Q: The target is the NIL domain-containing protein from Nitrospirota: MSSLRFHIRFPEDKIKEPVIYEIGREYKVVTNVRRADVRETTGWMDVELSGETPEIERAVEGLRKKGVLVDPIELNVVE

The starting antibody Fv is: VH: QVQLVQSGAEVKKPGASVKVSCKAFGYTFLRYVIHWVRQAPGQGLEWVGWIFPLITLTNYAQKFQGRVTMTRDTSISTAYMELSRLRSDDTAVYYCARRLDTPAAAAIWGQGTMVTVSS VL: DIQMTQSPSSVSASVGDRVTIACRASESIDDALNWYQQRPGKAPQLLIYAASSLQSGVPSRFSGSGSGTDFTLTINSLQPEDFATYYCQQYEYSHNTFGGGTKLEIK

The two are predicted to dock like this:
């Protein structure tokens, strides 16, 4: 059981798609939106996915197949 | 001490492939994205792509899509970049680097690997 | 992809001079901009992140400014070790891009 955070950015033609809902239904992961700024034509979200690591990997691939841009949020900060 | 140590220089012929390694020391390898950046002699820096080791997530610059593959071996904390169908303009120093894309960028660079492609 | 344009491509200066290097993004990148210094034969080193924040261990004679599309790196009172090539790099979006570099040479 792991929790990983991702920065998700929506292309304009994907901004209205319910991708977080779909991922939560299609994969055995819990989705938790940490921050978001979603406007009419642009948007981003920081989403935490919780579950088994292989399932999180499949969920991330599912997000990319839905046409959103997904970047990992690294857990360690400058030291 | 945090550092990235890369494999040694390579000389290749056009059409061949090269695989450069980048071994991480002193930090949790799985938790950080590794970027690959190259620099042709006398030229500027060019981003090749990144890999997130924990889940094997990759992102490649469009220019390299279809020719580059980034992998890792988590048991030895090592990232790899393989570039196929080499041509003379792939001659460059290839760097691995940690954390190029955060506001608190603590970028750690490997020492670089010279790849020379010549007939 | 976001294009990063640096100017000038090279500059000649003397120890003690003030030097300003410009970097322009083709689209707004807010403050998601790094500055790197690269000495010959060495890997790049981070100087400034988030457009204006000085990396730990970097001398205070370096400063960065700007947001949106126009950014500058300023070196006050140039020292002999500052003769190097400088790169800007955006990290707002997935395809990180570098400027073409500015070579700072001793006059």
């Amino acid at each position: 059981m792991s929790s990983l955070r991702f920065h998700i950015r929506f292309p304009e033609d994907k901004i209205k798609e319910p991708v977080i809902y779909e991922i939560g239904r299609e994969y055995k992961v819990v989705t938790n939106v940490r921050r978001a700024d979603v406007r009419e034509t642009t948007g981003w979200m920081d989403v935490e996915l919780s579950g088994e690591t292989p399932e999180i990997e499949r969920a991330v691939e599912g997000l990319r197949k839905k046409g959103v841009l997904v970047d990992p949020i690294e857990l360690n900060v400058v030291e | 001490q945090v550092q990235l140590v890369q494999s040694g220089a390579e000389v290749k012929k056009p059409g061949a492939s090269v695989k450069v390694s980048c071994k991480a020391f002193g930090y949790t390898f799985l938790r950080y994205v590794i970027h690959w950046v190259r620099q042709a002699p006398g030229q500027g820096l060019e981003w090749v792509g990144w890999i997130f080791p924990l889940i094997t997530l990759t992102n490649y610059a469009q220019k390299f899509q279809g020719r580059v593959t980034m992998t890792r071996d988590t048991s030895i904390s090592t990232a790899y970049m393989e570039l196929s169908r080499l041509r003379s303009d792939d001659t460059a120093v290839y760097y691995c680097a940690r954390r190029l894309d955060t506001p608190a960028a603590a970028a750690i660079w490997g020492q670089g690997t010279m790849v020379t492609v010549s007939s | 992809d976001i294009q990063m344009t640096q100017s000038p491509s090279s500059v000649s200066a003397s120890v003690g001079d003030r030097v300003t290097i410009a970097c322009r993004a083709s689209e707004s990148i807010d403050d998601a901009l790094n500055w790197y210094q690269q000495r010959p034969g060495k890997a790049p080193q981070l100087l400034i992140y988030a457009a204006s924040s000085l990396q730990s261990g970097v001398p205070s004679r370096f400063s960065g400014s700007g947001s949106g599309t126009d950014f500058t790196l300023t070196i006050n009172s140039l020292q002999p070790e500052d003769f190097a090539t400088y790169y800007c790099q955006q990290y707002e979006y997935s395809h990180n891009t570098f400027g073409g570099g500015t070579k700072l040479e001793i006059k």

A: All structures and binding outcomes here are computed predictions, not measurements.

Q: Numbering sequentially along the heavy chain (HC) and light chain (LC), the first trial swaps HC Y to F at position 32 and L to D at position 57. The tyrosine touches target E74, and the leucine target V60, R64 and P72. What happens?

A: Predicted affinity falls sharply, and no reliable pose emerges. A charge may suit the leucine's largely nonpolar patch poorly, though neither swap is tested alone.

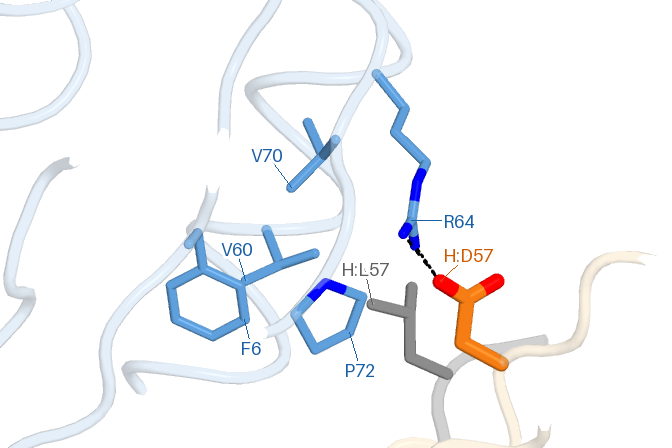
HC L to D at position 57, old side chain gray and new orange, with target V60, R64 and P72 in blue. Dashes in these pictures mark polar contacts in a single prediction; a bond that most other predictions lack is treated as absent in the text.

Q: What about HC L to I at position 30 and R to Q at position 99? The leucine has no stable contact; the arginine forms a salt bridge with target E74.

A: Predicted affinity falls. The binding mode is uncertain, but neutral glutamine cannot keep that salt bridge, a plausible cost.

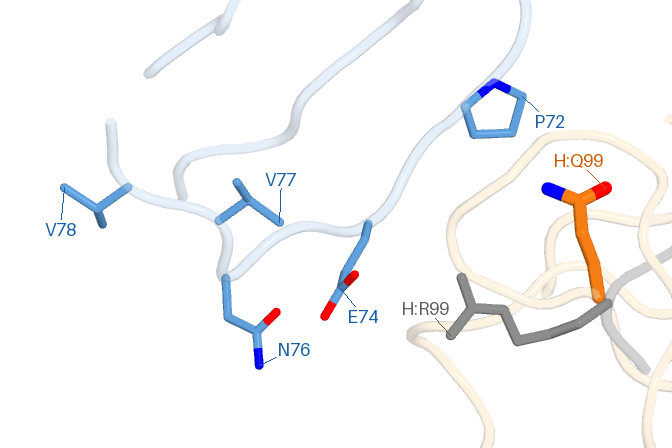
HC R to Q at position 99, with target P72, E74 and N76.

Q: Suppose HC L to D at position 57 and R to Q at position 99, altering those same contacts, join LC D to E at position 30, which has no steady partner?

A: The predicted loss is large, with no dependable pose. Nonpolar packing and charge pairing probably both suffer.

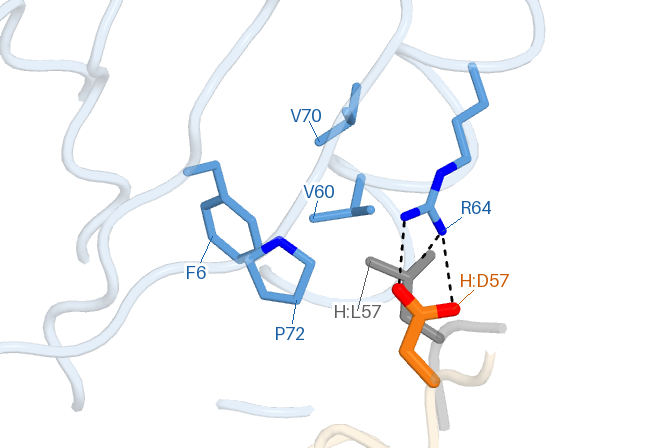
HC L to D at position 57, with target V60, R64 and P72.

Q: Next come HC F to M at position 52, T to E at position 56 and L to I at position 57. The phenylalanine and leucine both meet target P72, while the threonine grazes target E57.

A: Predicted affinity drops steeply, leaving the contacts unclear. Glutamate might repel target E57, and the reshaped nonpolar side chains might fit the proline less well.

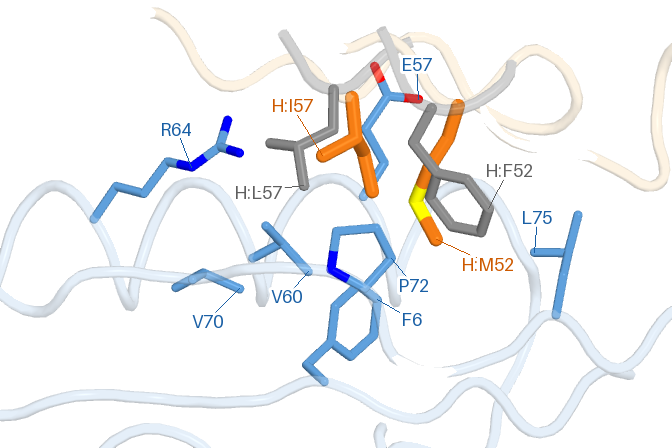
HC L to I at position 57 and F to M at position 52, with target F6, V60 and P72.

Q: And HC T to A at position 56, R to S at position 99 and T to I at position 102? The first brushes target E57, the second pairs with target E74, and the third lacks a lasting contact.

A: Predicted affinity declines, without a trustworthy pose. Serine, like glutamine, removes the positive charge, which may be the shared problem.

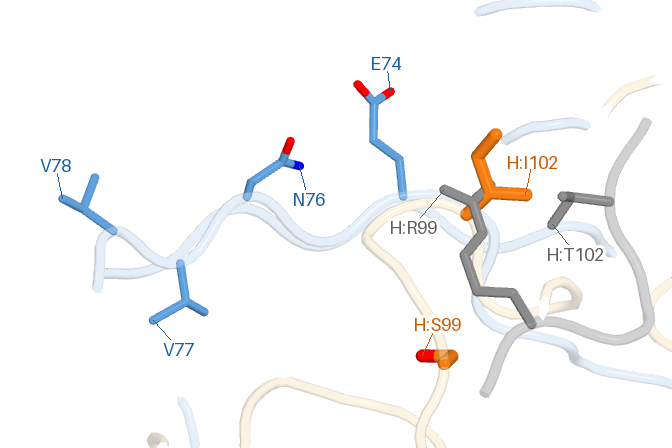
HC R to S at position 99 and T to I at position 102, with target E74 and N76.

Q: What if HC Y to F at position 32 and L to D at position 57 return with HC L to V at position 54, where leucine rests against target L4?

A: Predicted affinity falls, and the placement is uncertain. The aspartate remains the likeliest culprit.

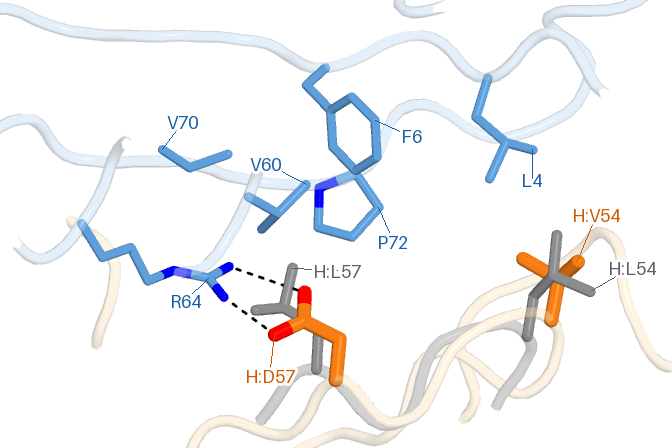
HC L to D at position 57 and L to V at position 54, with target L4, V60 and R64.

Q: How do HC F to I at position 52 and A to Y at position 104 fare? The phenylalanine lies against target P72; the alanine has no regular partner.

A: They lower predicted affinity greatly, with no convincing pose. Aromatic rings often stack well on proline, so losing one may hurt, as could the tyrosine's bulk.

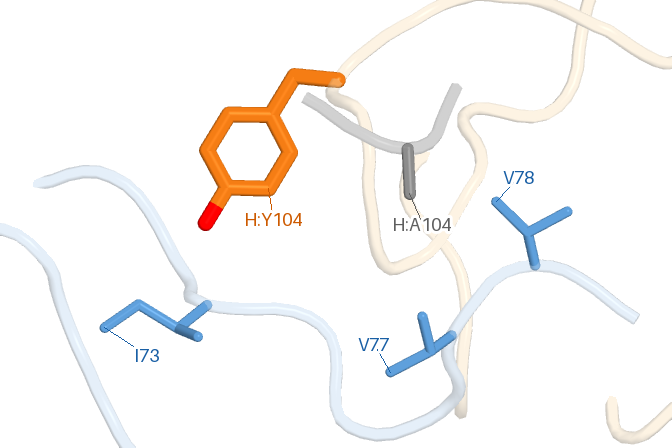
HC A to Y at position 104, overlaid on the earlier pose, with target I73, V77 and V78.

Q: Then HC T to S at position 56, T to V at position 102 and A to Q at position 104? Among the old residues, only HC T56 reaches the target, skimming E57.

A: Predicted affinity is about unchanged. HC S56 still skims target E57, and HC Q104 hydrogen-bonds to target D71 without a net benefit. The start remains the best design so far.

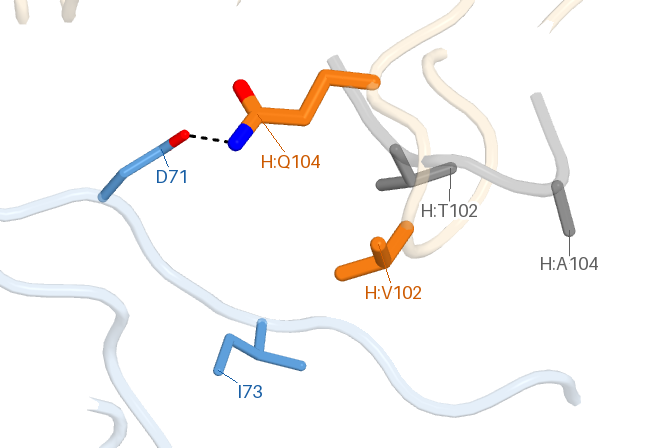
HC A to Q at position 104 and T to V at position 102, with the old binder overlaid on the new pose, beside target D71 and I73.

Q: Another trial pairs HC L to D at position 57, at the patch around target V60, with LC S to M at position 94, where serine just reaches target D71.

A: A large fall in predicted affinity follows, with no clear pose. The aspartate could be masking whatever methionine does.

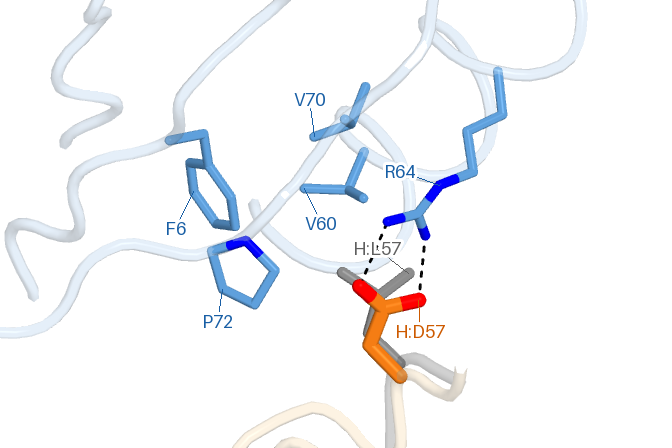
HC L to D at position 57, with target V60, R64 and P72.

Q: What about HC L to I at position 30, HC L to V at position 54 and LC D to E at position 30? Only HC L54 has a steady partner, target L4.

A: Predicted affinity rises, and all three carry forward into the best design so far. HC V54 still touches target L4, and neither position 30 gains a contact. Elsewhere, HC F52 now meets target F6, and HC D101 no longer sits close to the like charge of target E74. A small shift may improve packing and ease repulsion, but no single swap can be credited.

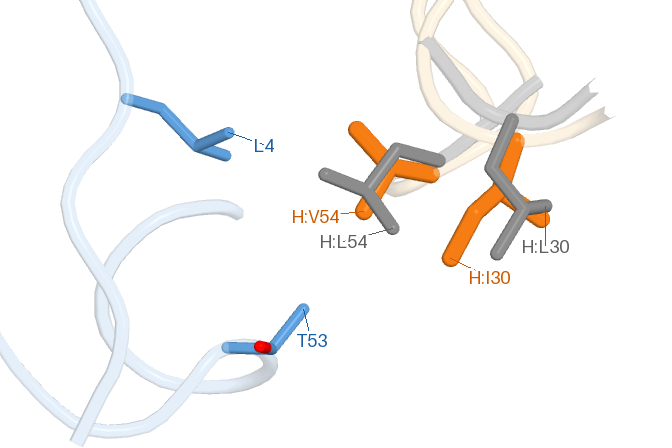
HC L to V at position 54 and L to I at position 30, with target L4 and T53.

Q: From there, what do HC I to H at position 55 and T to K at position 56 do? The isoleucine lies against target F6 and E57, and the threonine grazes the latter.

A: Predicted affinity falls far, and no pose is reliable. Polar histidine probably replaces isoleucine poorly beside the aromatic ring, even with a lysine that could attract target E57.

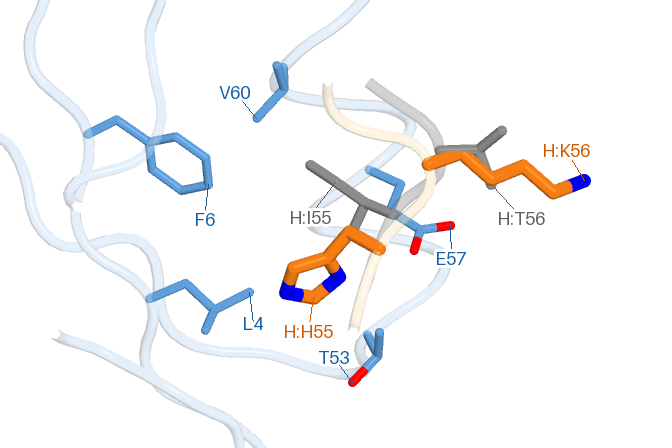
HC I to H at position 55 and T to K at position 56, with target F6, E57 and V60.

Q: And HC I to H at position 55 with HC Y to Q at position 32, whose tyrosine leans on target E74?

A: Again the predicted drop is steep and the pose unresolved. The shared histidine is suspect, though losing the tyrosine ring may contribute.

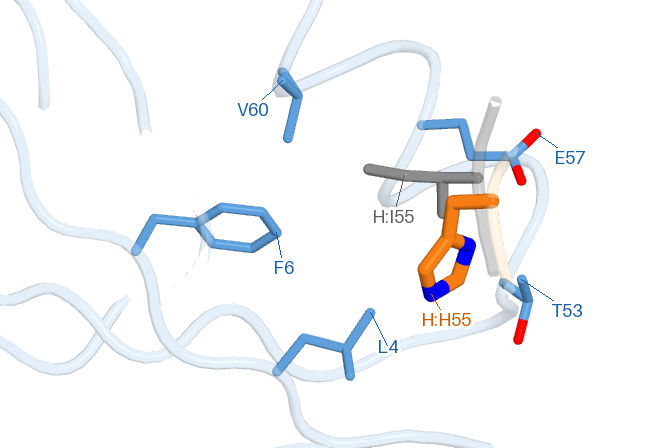
HC I to H at position 55, with target F6, E57 and V60.

Q: Next are HC P to T at position 103 and LC S to M at position 94. Neither old residue holds a steady contact in the best design so far.

A: Predicted affinity rises, and both swaps are kept. LC M94 lies along target L69, V70 and D71. HC T103 has no stable partner, but neighboring HC T102 now meets target I73. Methionine's longer, nonpolar reach plausibly helps, and removing proline may let the HC loop adjust.

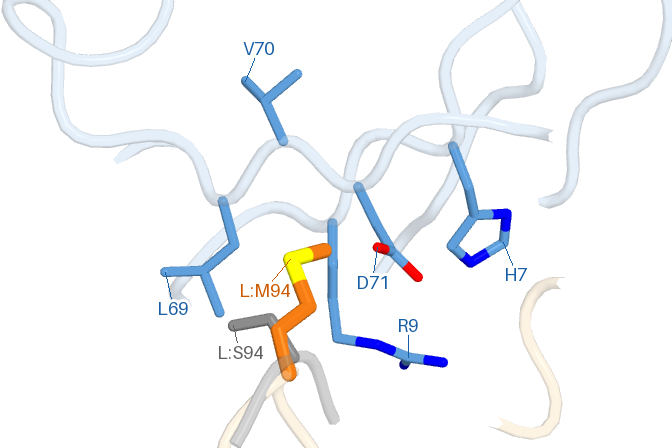
LC S to M at position 94, with target L69, V70 and D71.

Q: What of HC L to D at position 57, HC D to R at position 101 and LC E to Y at position 92? The leucine covers target V60, R64 and P72; the others lightly touch target E74 and R9, respectively.

A: Predicted affinity falls sharply. HC D57 forms a salt bridge with target R64, HC R101 meets target N76, and LC Y92 adds packing and a backbone hydrogen bond with target R9. These apparently cannot offset losing the leucine's packing and the HC T58 backbone hydrogen bond to target R64.

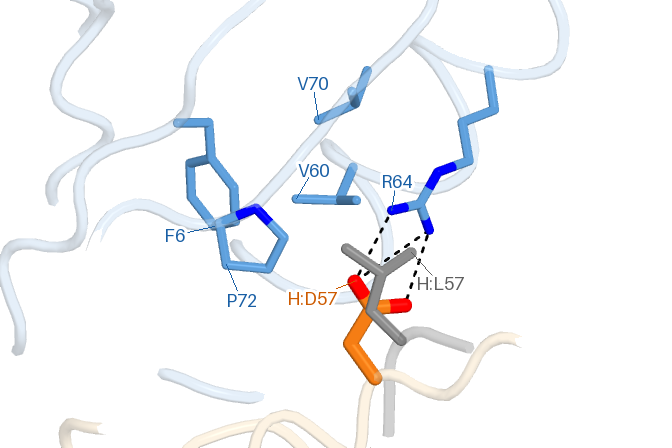
HC L to D at position 57, with target V60, R64 and P72.

Q: Suppose HC L to D at position 57 comes with HC T to D at position 56 and LC N to K at position 96? The threonine brushes target E57; the asparagine has no steady partner.

A: Predicted affinity is much lower. HC D57 pairs with target R64 and LC K96 with target D71, but the HC T58 hydrogen bond disappears again, and HC R99 loses its own salt bridge to target D71. The new pairs seem to displace existing interactions.

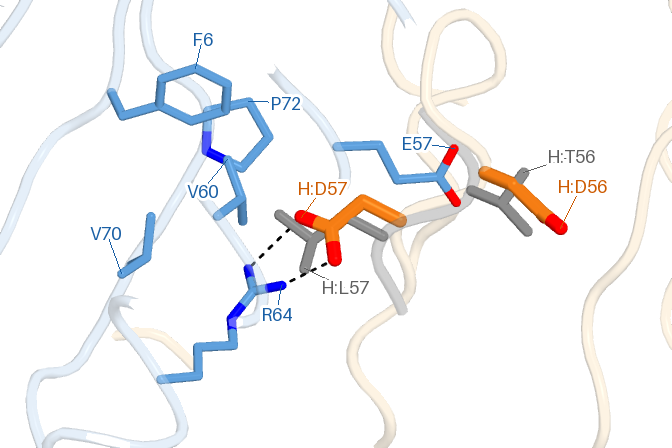
HC L to D at position 57 and T to D at position 56, with target E57, V60 and R64.

Q: And HC T to G at position 102, HC A to L at position 104 and LC E to Y at position 92? The threonine touches target I73, the alanine nothing consistently, and the glutamate grazes target R9.

A: Predicted affinity falls. HC G102 only skims target E74, and neither larger residue finds a stable partner. HC W50 gains contact with target D71, but HC V33 loses target P72 and HC F52 loses target F6. Reduced packing is the likely cost.

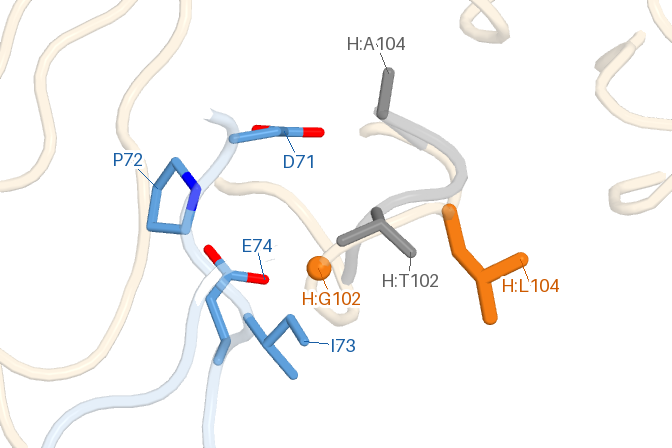
HC T to G at position 102 and A to L at position 104, with target D71, I73 and E74.

Q: Which design is best overall?

A: The one carrying HC I30, V54 and T103 with LC E30 and M94. Its predicted affinity is far above the start's, and its modelled interface is moderately confident: VH: QVQLVQSGAEVKKPGASVKVSCKAFGYTFIRYVIHWVRQAPGQGLEWVGWIFPVITLTNYAQKFQGRVTMTRDTSISTAYMELSRLRSDDTAVYYCARRLDTTAAAAIWGQGTMVTVSS VL: DIQMTQSPSSVSASVGDRVTIACRASESIEDALNWYQQRPGKAPQLLIYAASSLQSGVPSRFSGSGSGTDFTLTINSLQPEDFATYYCQQYEYMHNTFGGGTKLEIK

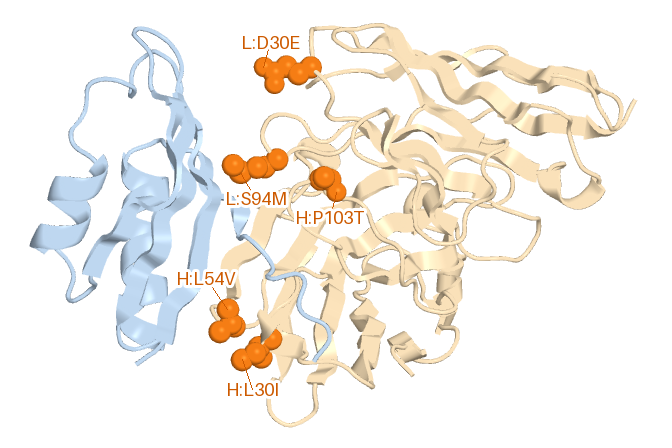
The final complex, target pale blue and binder pale orange, with changed side chains as orange spheres.

Q: What does this target want from a binder?

A: The predictions favor nonpolar packing across target L4, F6, V60 and P72: aromatic HC W50 and F52, with aliphatic HC V54, I55 and L57. They favor a positive HC R99 between target D71 and E74, an aromatic HC Y32 against target E74, and backbone hydrogen bonds from HC V33 to target E74 and HC T58 to target R64. Aromatic LC Y93 by target R9, long nonpolar LC M94 by target L69 and V70, and HC T102 by target I73 extend the interface.

Because the swaps come in groups, the cautions are inferences: avoid aspartate at HC position 57, histidine at HC position 55, and losing the HC F52 ring or the HC R99 charge. Here, designs that trade established packing for new salt bridges lose predicted affinity.